The target is a PLD phosphodiesterase domain-containing protein, and the binder is a 94-residue minibinder.

Target sequence: MCPGSIEPFMHKGDWAIHEVLPSLLSEIGPADIRIATFSISEDSLRPLFFLADDKKITGLTLLLDTTVKRHKLDLLLFASNITPRIRIDSCHAKVLLVENDKYQFGIAGSANLNQNHRWENGFYFTSGKHFNYFLEMFEQAYNQAISYEILE

Starting binder: EDEEDEEDEEDGGGAFRRLYRIIQKAFLKAGIKNKKKAKEFARFIFQEFSIKELMKLRKEARRVLRRTGSYKEAFDFLIEKLEEKGLDPSEYLQ

A model of the two together, with the target as the first chain:
């Protein structure tokens, strides 16, 4: 994994986050994961549950759209069994950030954290200015968002 | 003796984790004494049942445990639910 890399992608349902993340963690070892997404599915949450059980996830932070609370409460309850760090805001971002002591890897693109057969595009990037920018913006957004437990 | 697993996780996300552990314990108490197989059994159930179905399964499995005090009964219940869903449980039977 080369530092400072950024590469475009565009595909029609060839892969999804739940397929990329297990392979990535197998290559780089246990890592901290941050996800901002509009929508989330069972098919993406189950791999996260199993990865956490295998100690492949050292931390997980979720920033989800308000519609997830309104329409997918059972998914939020399931997600809370993986991590306590879940916050809700008006969020249409689709960002995955993965890091440990040795590696930084990010994806920013059109696809939510669910499987679909649509054309999706984006960029993946390693350590460098793009990763640092999204990390900073993710932390800012998460800190401003409302805790799942205290939404009123 | 495998009684060290009686401790629950914190409430902030414990319900599915507790079911996951109950399934493993039921397997071990009633089936083959193999922790790897117990984990595979629990993951098979978590893969094949929707989250809503898992919520119902948790309630029903806990009810069986409360009523009977038996992990063997809980295991038989889980096998029955697999069969009702049209799944083949033979890999998890002795």
């Amino acid at each position: 994994m080369c530092p400072g890399s950024i590469e475009p992608f565009m595909h029609k349902g060839d892969w999804a986050i739940h397929e990329v993340l297990p392979s990535l963690l197998s290559e780089i070892g246990p890592a901290d994961i941050r996800i901002a997404t509009f929508s989330i599915s069972e098919d993406s949450l189950r791999p996260l549950f199993f990865l956490a059980d295998d100690k492949k996830i050292t931390g997980l932070t979720l920033l989800l759209d308000t519609t997830v609370k309104r329409h997918k409460l059972d998914l939020l309850l399931f997600a809370s069994n993986i991590t306590p760090r879940i916050r809700i805001d008006s969020c249409h971002a689709k960002v995955l950030l993965v890091e440990n002591d040795k590696y930084q890897f990010g994806i920013a693109g059109s696809a939510n954290l669910n499987q679909n057969h649509r054309w999706e595009n984006g960029f993946y990037f390693t350590s460098g200015k793009h990763f640092n920018y999204f990390l900073e913006m993710f932390e800012q957004a998460y800190n401003q968002a409302i805790s799942y437990e205290i939404l009123e | 003796e495998d009684e060290e697993d009686e401790e629950d996780e914190e409430d902030g996300g414990g319900a599915f984790r507790r079911l996951y552990r109950i399934i493993q314990k039921a397997f071990l108490k009633a089936g083959i004494k193999n922790k790897k197989k117990a984990k595979e059994f629990a993951r098979f159930i978590f893969q094949e049942f929707s989250i809503k179905e898992l919520m119902k399964l948790r309630k029903e499995a806990r009810r069986v445990l409360r009523r009977t005090g038996s992990y063997k009964e809980a295991f038989d219940f889980l096998i029955e639910k697999l069969e009702e869903k049209g799944l083949d449980p033979s890999e998890y039977l002795q």

Every structure and every binding outcome below was computed by a structure prediction model; nothing was measured in an assay.

Trial 1 combined A15->P and Q47->N in the starting design. The verdict on A15->P with Q47->N was improved binding, as predicted. Position 15 is at the start of the binder's helix 1, where A15 made a backbone H-bond to the target's N81. P15 gave that up and rested against the target's L77 instead. Position 47 is in helix 2. Q47 had only grazed the target's R46 and F50, while N47 sat firmly against F50. The likely reason is the added contact with L77 and F50, but the two mutations came together, so neither can claim the gain. Both were carried forward, making this the best design so far.

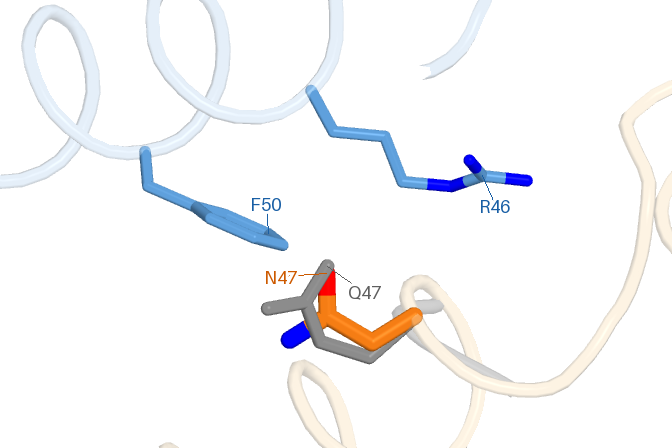
Close-up of Q47->N with the target's R46 and F50; the old side chain is gray, the new one orange and the target's residues blue. The close-ups each come from a single predicted structure, whose polar contacts are dashed; only those that persist from model to model count as bonds in the text.

Trial 2 combined P15->E and F16->Y, both in the first turn of helix 1. With P15->E and F16->Y, the predicted affinity of the binder for the target stayed about where it was. E15 lost the contact with the target's L77 and regained a backbone H-bond to N81. Y16 kept everything F16 had: contact with L77, F78 and N81, plus its backbone H-bond to N81. Tyrosine is still a large aromatic, which probably explains why those contacts survived the extra hydroxyl. The best design so far kept P15 and F16.

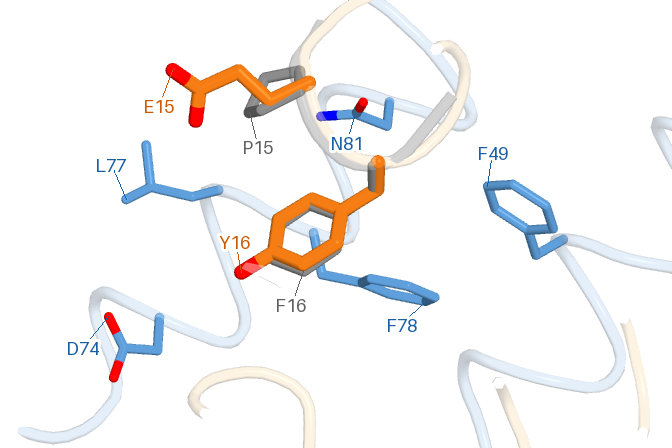
Close-up of P15->E and F16->Y with the target's F49, D74, L77, F78 and N81.

Trial 3 was G14->N, in the loop just before helix 1. Here's my read on G14->N: probably a loss in affinity, going by the prediction. G14 had made only slight contact with the target's N81. N14 looked busier, with side-chain H-bonds to S80 and to the backbone of L77, and it lay against N81. The binder's K39 also picked up a salt bridge with the target's D53. Against that, the binder's F16 lost its backbone H-bond to N81. My inference is that a side chain bulkier than glycine disturbed the start of the helix, and that the new polar contacts didn't pay for it. G14 stayed.

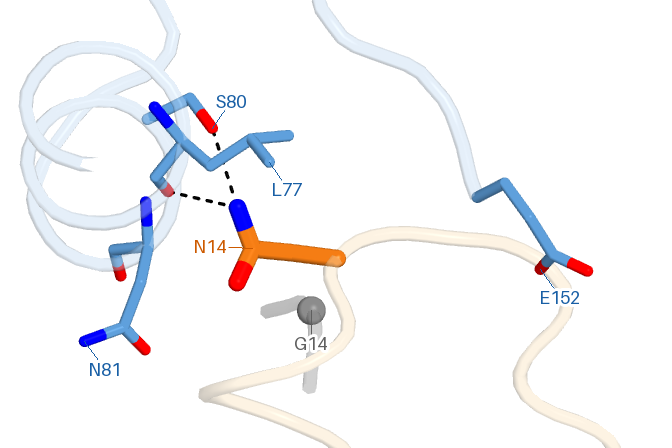
Close-up of G14->N with the target's L77, S80, N81 and E152.

Trial 4 was R17->L, in helix 1. So, the R17->L variant versus the best design so far: they were predicted to bind about the same. R17 lay against the target's F49, made a backbone H-bond to N81, and used its side chain for another H-bond to the backbone of N81. L17 lost only that last one. Leucine can't form a side-chain H-bond, but it is greasy enough to stay against F49, which may have balanced the loss. The best design so far kept R17.

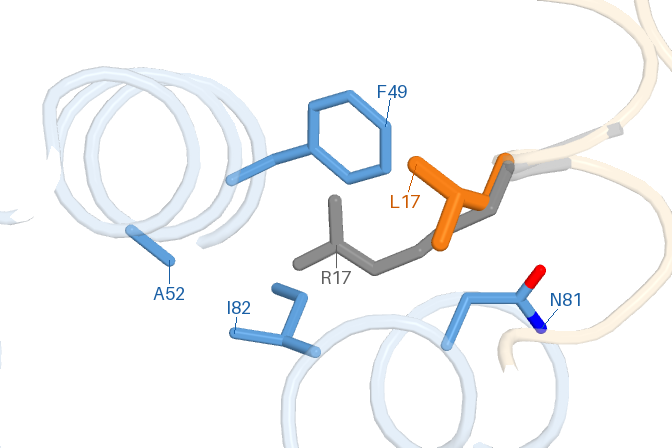
Close-up of R17->L with the target's F49, A52, N81 and I82.

Trial 5 combined G12->E and Y20->N. It was G12->E and Y20->N whose consequences for binding were predicted here: binding worsened by a wide margin. G12 is in the loop ahead of helix 1 and had no lasting contact with the target. Y20, in helix 1, lay against the target's F49 and D53 and made an H-bond to D53. The model of the variant was too uncertain to read new contacts from. Asparagine is polar but has no aromatic ring, so losing the contact with F49 is a plausible cause. Still, G12->E was there too, and this trial can't separate them. Neither mutation was kept.

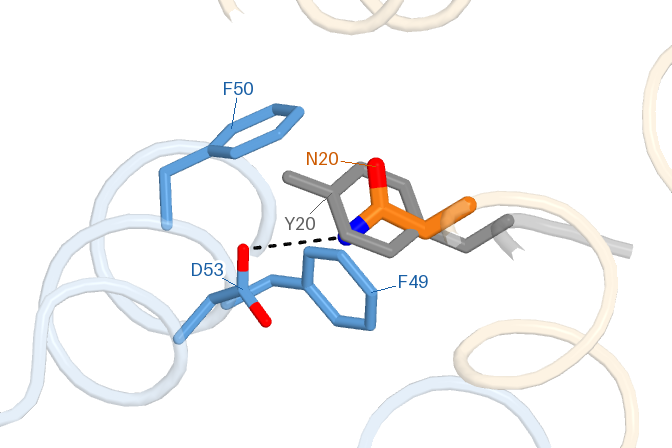
Close-up of Y20->N with the target's F49, F50 and D53.

Trial 6 combined G14->D and Y20->L. Logged G14->D and Y20->L. Predicted affinity for the target: much worsened. This time the contacts could be read. D14 lay against the target's N81. L20 still touched D53 but lost both the H-bond to it and the contact with F49. Neighbors shifted as well: the binder's F16 moved off L77 and onto F49, P15 reached N81, and R17 lost F49 and its backbone H-bond to N81. Leucine is hydrophobic but can't H-bond to D53 through its side chain, which probably hurt, although G14->D may share the blame. The best design so far was unchanged.

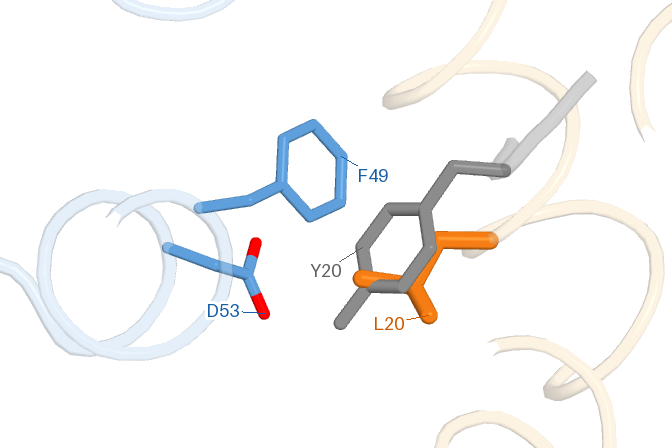
Close-up of Y20->L with the target's F49 and D53.

Trial 7 was S50->A, in the loop between helices 2 and 3. The verdict on S50->A was essentially unchanged binding, as predicted. S50 only skimmed the target's E42 and R46, and A50 did the same. The swap removed a hydroxyl that had no H-bond to the target in the model, so a flat result is what one would expect. S50 stayed.

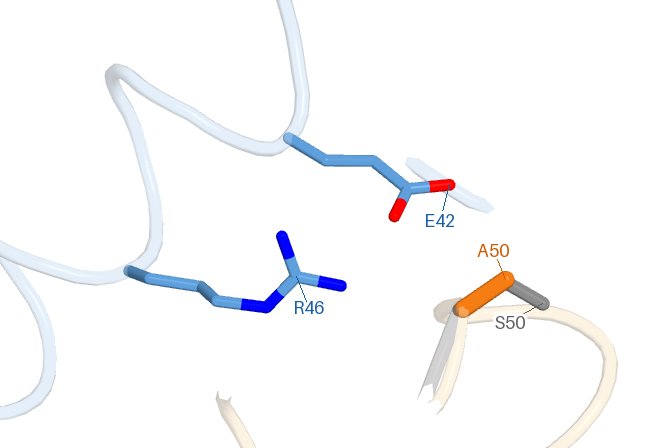
Close-up of S50->A with the target's E42 and R46.

Trial 8 was I51->F, at the start of helix 3. With I51->F, the predicted affinity of the binder for the target rose. I51 made a backbone H-bond to the target's E42 and lay against E42, D74, L75 and F78. F51 kept the backbone H-bond and the contacts with E42, L75 and F78, let go of D74, and added L45 and R46. The likely reason is size: the larger aromatic side chain covers more of this partly greasy patch. As the only mutation in the trial, I51->F gets the credit. It was carried forward, and the design with P15, N47 and F51 became the best design so far.

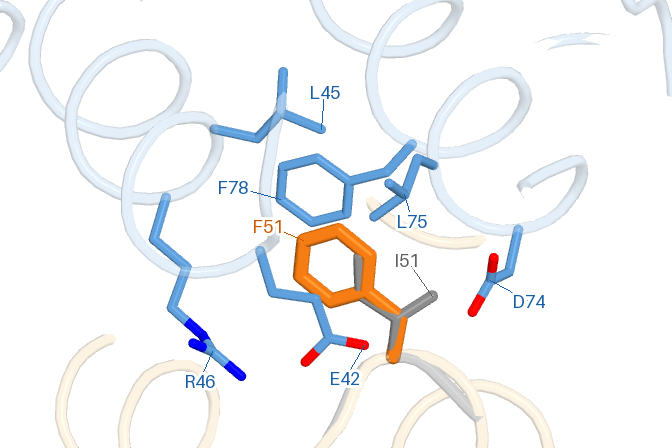
Close-up of I51->F with the target's E42, L45, R46, D74, L75 and F78.

Trial 9 combined Y20->S and F46->Y. Here's my read on Y20->S with F46->Y: probably a large loss in affinity, again by prediction. Y20 had its contacts with the target's F49 and D53, including the H-bond to D53. F46, in helix 2, lay against the target's F49, F50 and F78 and made a backbone H-bond to R46. The variant's placement on the target was too unsure to show what replaced these. Serine is small and has no ring to cover F49, so Y20->S is a reasonable suspect, but F46->Y could also have contributed. Y20 and F46 both stayed.

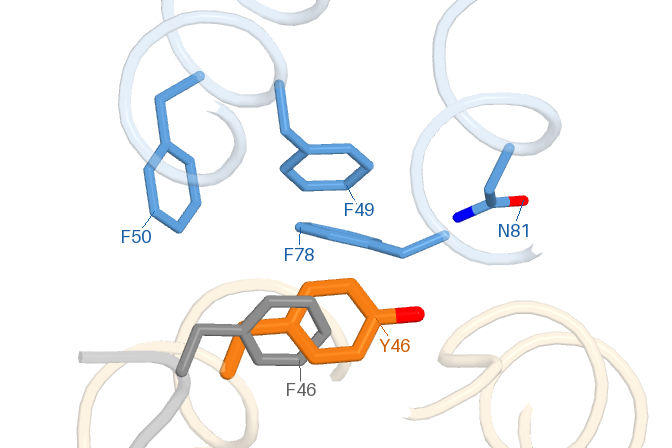
Close-up of F46->Y with the target's F49, F50, F78 and N81.

Trial 10 combined E1->R and R43->F. So, the variant with E1->R and R43->F versus the best design so far: the variant was predicted to bind far weaker. E1 is at the very start of the binder and had no lasting contact with the target. R43, in helix 2, made salt bridges with the target's D53 and D54, lay against F50, and made a side-chain H-bond to the backbone of F50. No trustworthy contacts came out of the variant's model. Phenylalanine carries no charge to pair with two aspartates, which probably matters most here, though E1->R was not tested alone. The best design so far kept E1 and R43.

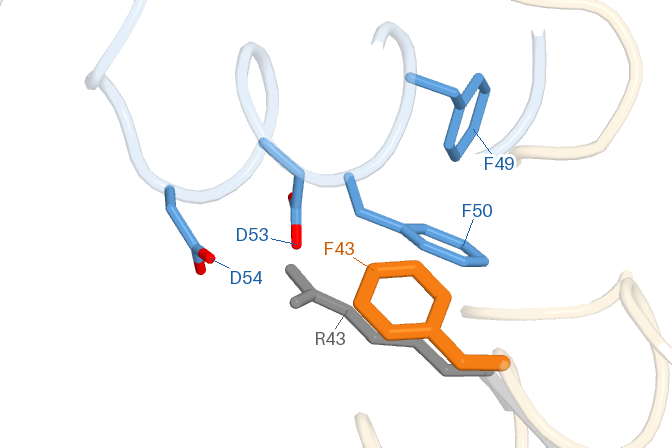
Close-up of R43->F, with the variant laid onto the earlier design's pose, and the target's F49, F50, D53 and D54.

Trial 11 combined R17->V and N47->K. It was R17->V and N47->K whose consequences for binding were predicted here: binding held about level. In this model of the best design so far, R17 also had a salt bridge with the target's D53. V17 lost that and the side-chain H-bond to the backbone of N81, but it kept the backbone H-bond to N81 and lay against F49 and N81. K47 stayed against F50, as N47 had. The retained contacts probably explain the level result, though two opposing effects could also have canceled out. Neither mutation was carried forward.

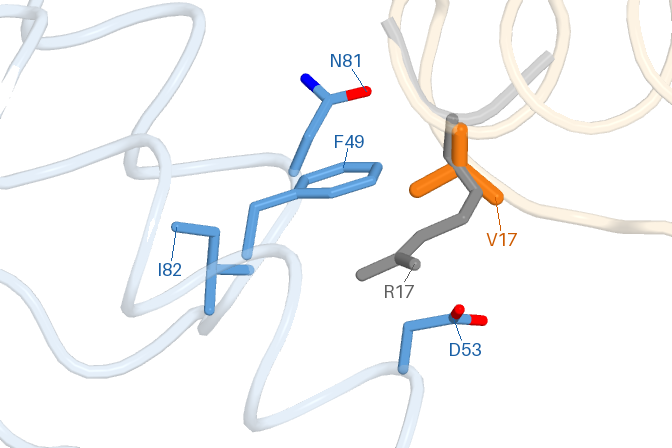
Close-up of R17->V with the target's F49, D53, N81 and I82.

Trial 12 was D11->E, in the loop before helix 1. Logged D11->E. Predicted affinity for the target: maintained, near enough. Neither D11 nor E11 had a lasting contact with the target. Both are acidic and differ only slightly in length, so little was expected to change. D11 stayed.

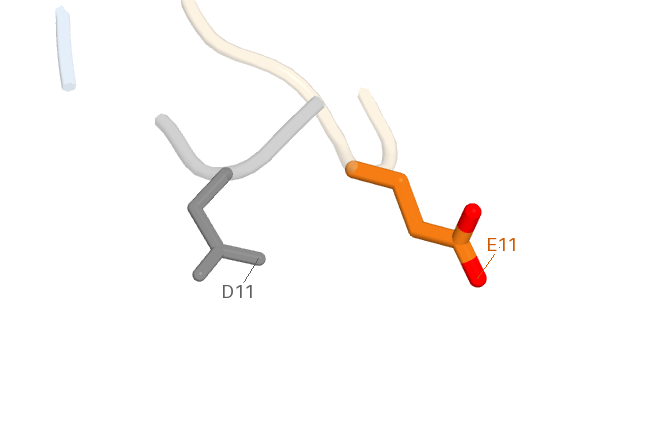
Close-up of D11->E, with the old binder laid onto the new pose; no target residue is close enough to be drawn.

Trial 13 combined D2->S and F49->Q, the latter being the binder's own F49 rather than the target's. The verdict on D2->S with F49->Q was practically unchanged binding, as predicted. Position 2 is in the N-terminal loop and touched nothing on the target before or after. Position 49 is in the loop after helix 2, and its one contact was a backbone H-bond to the target's R46. Q49 kept it. Since that contact comes from the backbone, it probably depends little on which side chain is there. The best design so far kept D2 and F49.

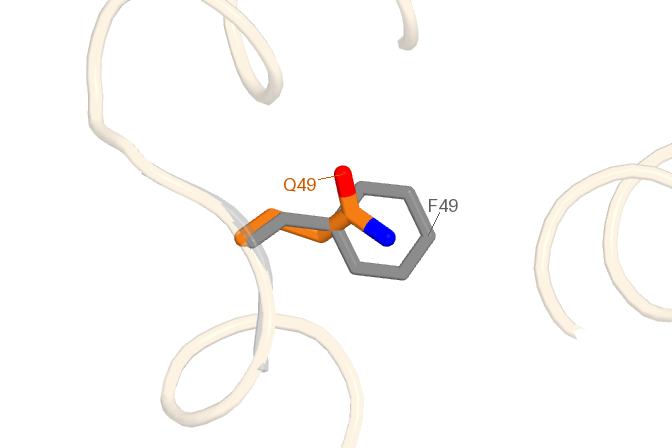
Close-up of F49->Q in the binder; no target residue is close enough to be drawn.

Trial 14 combined R18->F and R43->Q. With R18->F and R43->Q, the predicted affinity of the binder for the target fell sharply. R18, in helix 1, had no lasting contact with the target. R43 had the salt bridges with D53 and D54 and its two contacts with F50. The variant's pose was again too doubtful to read. Glutamine is polar but uncharged, so it can't replace those salt bridges, and that is the likeliest cause. A new exposed phenylalanine at 18 could have added to the damage. R18 and R43 stayed.

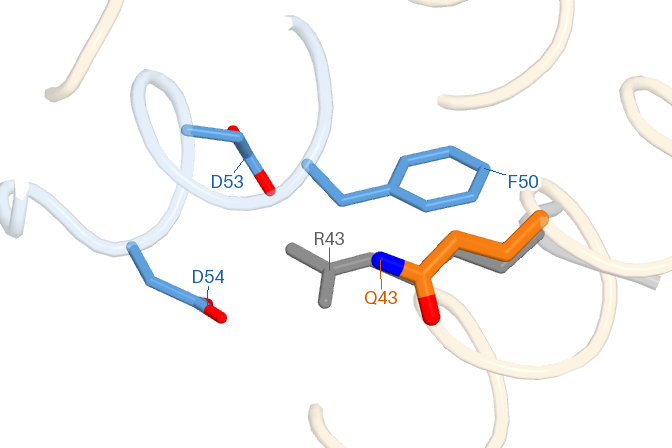
Close-up of R43->Q, with the variant laid onto the earlier design's pose, and the target's F50, D53 and D54.

Trial 15 combined M55->L and Y71->R. Here's my read on M55->L with Y71->R: probably a gain in affinity, by prediction. Position 55 is in helix 3, where M55 lay against the target's L77, and L55 did the same. Position 71 is in helix 4 and had no lasting contact with the target as either tyrosine or arginine. The contacts therefore don't explain the gain, and nothing here says which mutation produced it. Both were carried forward, giving a new best design so far.

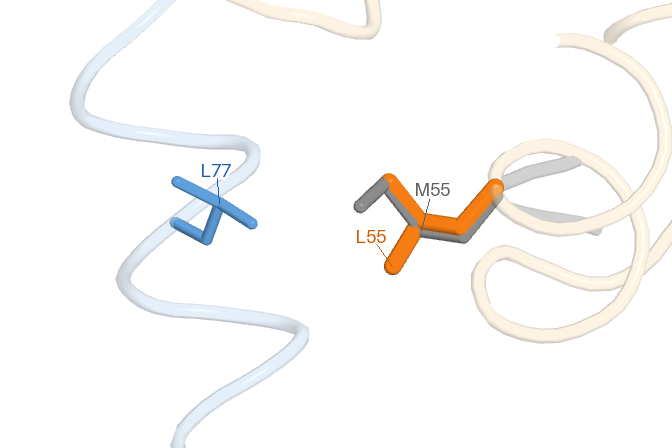
Close-up of M55->L with the target's L77.

Trial 16 combined R17->I and K39->H. So, the variant with R17->I and K39->H versus the best design so far: the variant was predicted to bind far weaker. R17 had its usual contacts with the target's F49 and N81. K39, in helix 2, made a salt bridge with D54. The variant's contacts could not be read with any confidence. Position 17 had accepted leucine alone, and valine alongside N47->K, so K39->H is the stronger suspect: histidine is mostly uncharged at neutral pH and would pair poorly with D54. That remains an inference, because K39->H was never tried alone. R17 and K39 stayed.

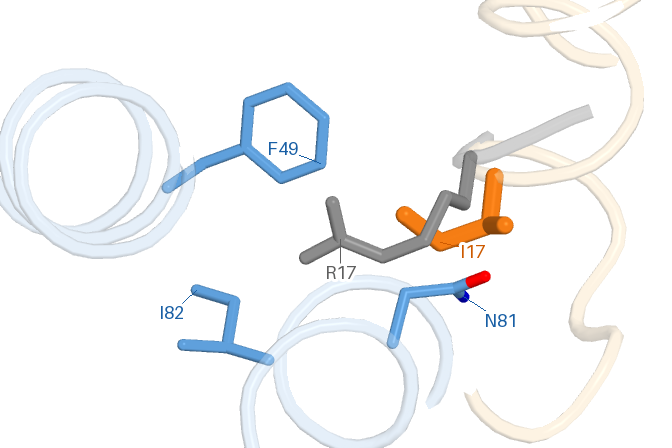
Close-up of R17->I with the target's F49, N81 and I82.

Trial 17 was F51->E, at the start of helix 3. It was F51->E whose consequences for binding were predicted here: binding worsened by a wide margin. E51 formed a salt bridge with the target's R46 and still touched E42, D74, L75 and F78. But it lost L45 and the backbone H-bond to E42, and it put a negative charge close to E42, which is also negative. That repulsion, plus the loss of a greasy aromatic, probably outweighed the one new salt bridge. F51 stayed.

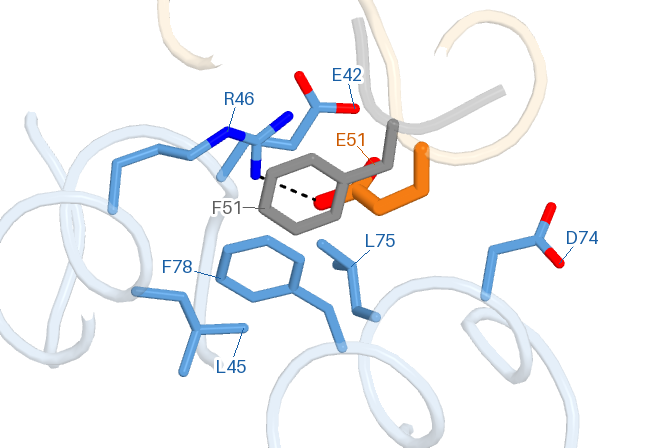
Close-up of F51->E with the target's E42, L45, R46, D74, L75 and F78.

That was the last trial, and the overall best is the design from trial 15. It carries A15->P, Q47->N, I51->F, M55->L and Y71->R, and it was predicted to bind far better than the starting design.

Final binder: EDEEDEEDEEDGGGPFRRLYRIIQKAFLKAGIKNKKKAKEFARFIFNEFSFKELLKLRKEARRVLRRTGSRKEAFDFLIEKLEEKGLDPSEYLQ

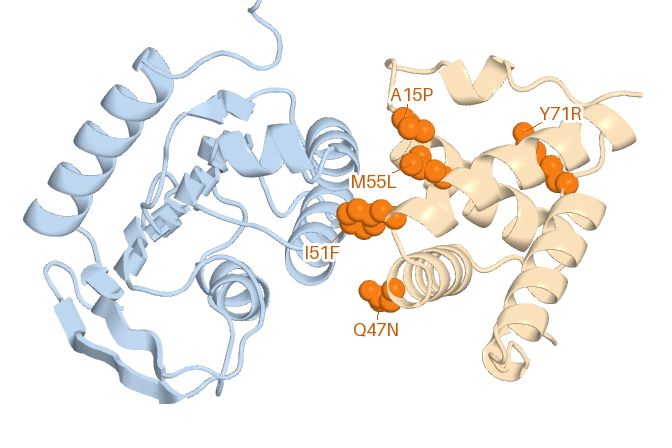
The whole final complex, with the target in pale blue, the binder in pale orange, and the side chains that differ from the start as orange spheres.

So what does this target want from a binder? The clearest lesson is position 51, where both mutations were tested alone. The predictions favor a large aromatic there, against the target's L45, L75 and F78. Isoleucine was weaker, and a negative charge beside E42 was much worse.

Next come the target's acidic residues, D53 and D54. The predictions favor keeping R43 and K39 positive to pair with them. Both losing swaps at 43 removed the charge, as the one at 39 largely did, though each had a partner mutation. Y20 seems to need both its ring, against F49, and its H-bond to D53: asparagine, leucine and serine all came with large predicted losses, again never alone.

Around N81, L77 and F78, an aromatic at 16 looks right, and tyrosine appeared to serve about as well as phenylalanine. Glycine is the safer choice at 14, since asparagine alone was predicted to hurt. Position 17 is more forgiving, as leucine held level there. Position 55 worked with either methionine or leucine against L77, and position 47 with asparagine or lysine against F50.

Above all, the predictions favor avoiding two things: negative charge near E42, and the loss of positive charge facing D53 and D54. Extra polar contacts are no guarantee either, because G14->N and F51->E both gained some and were still predicted to bind worse.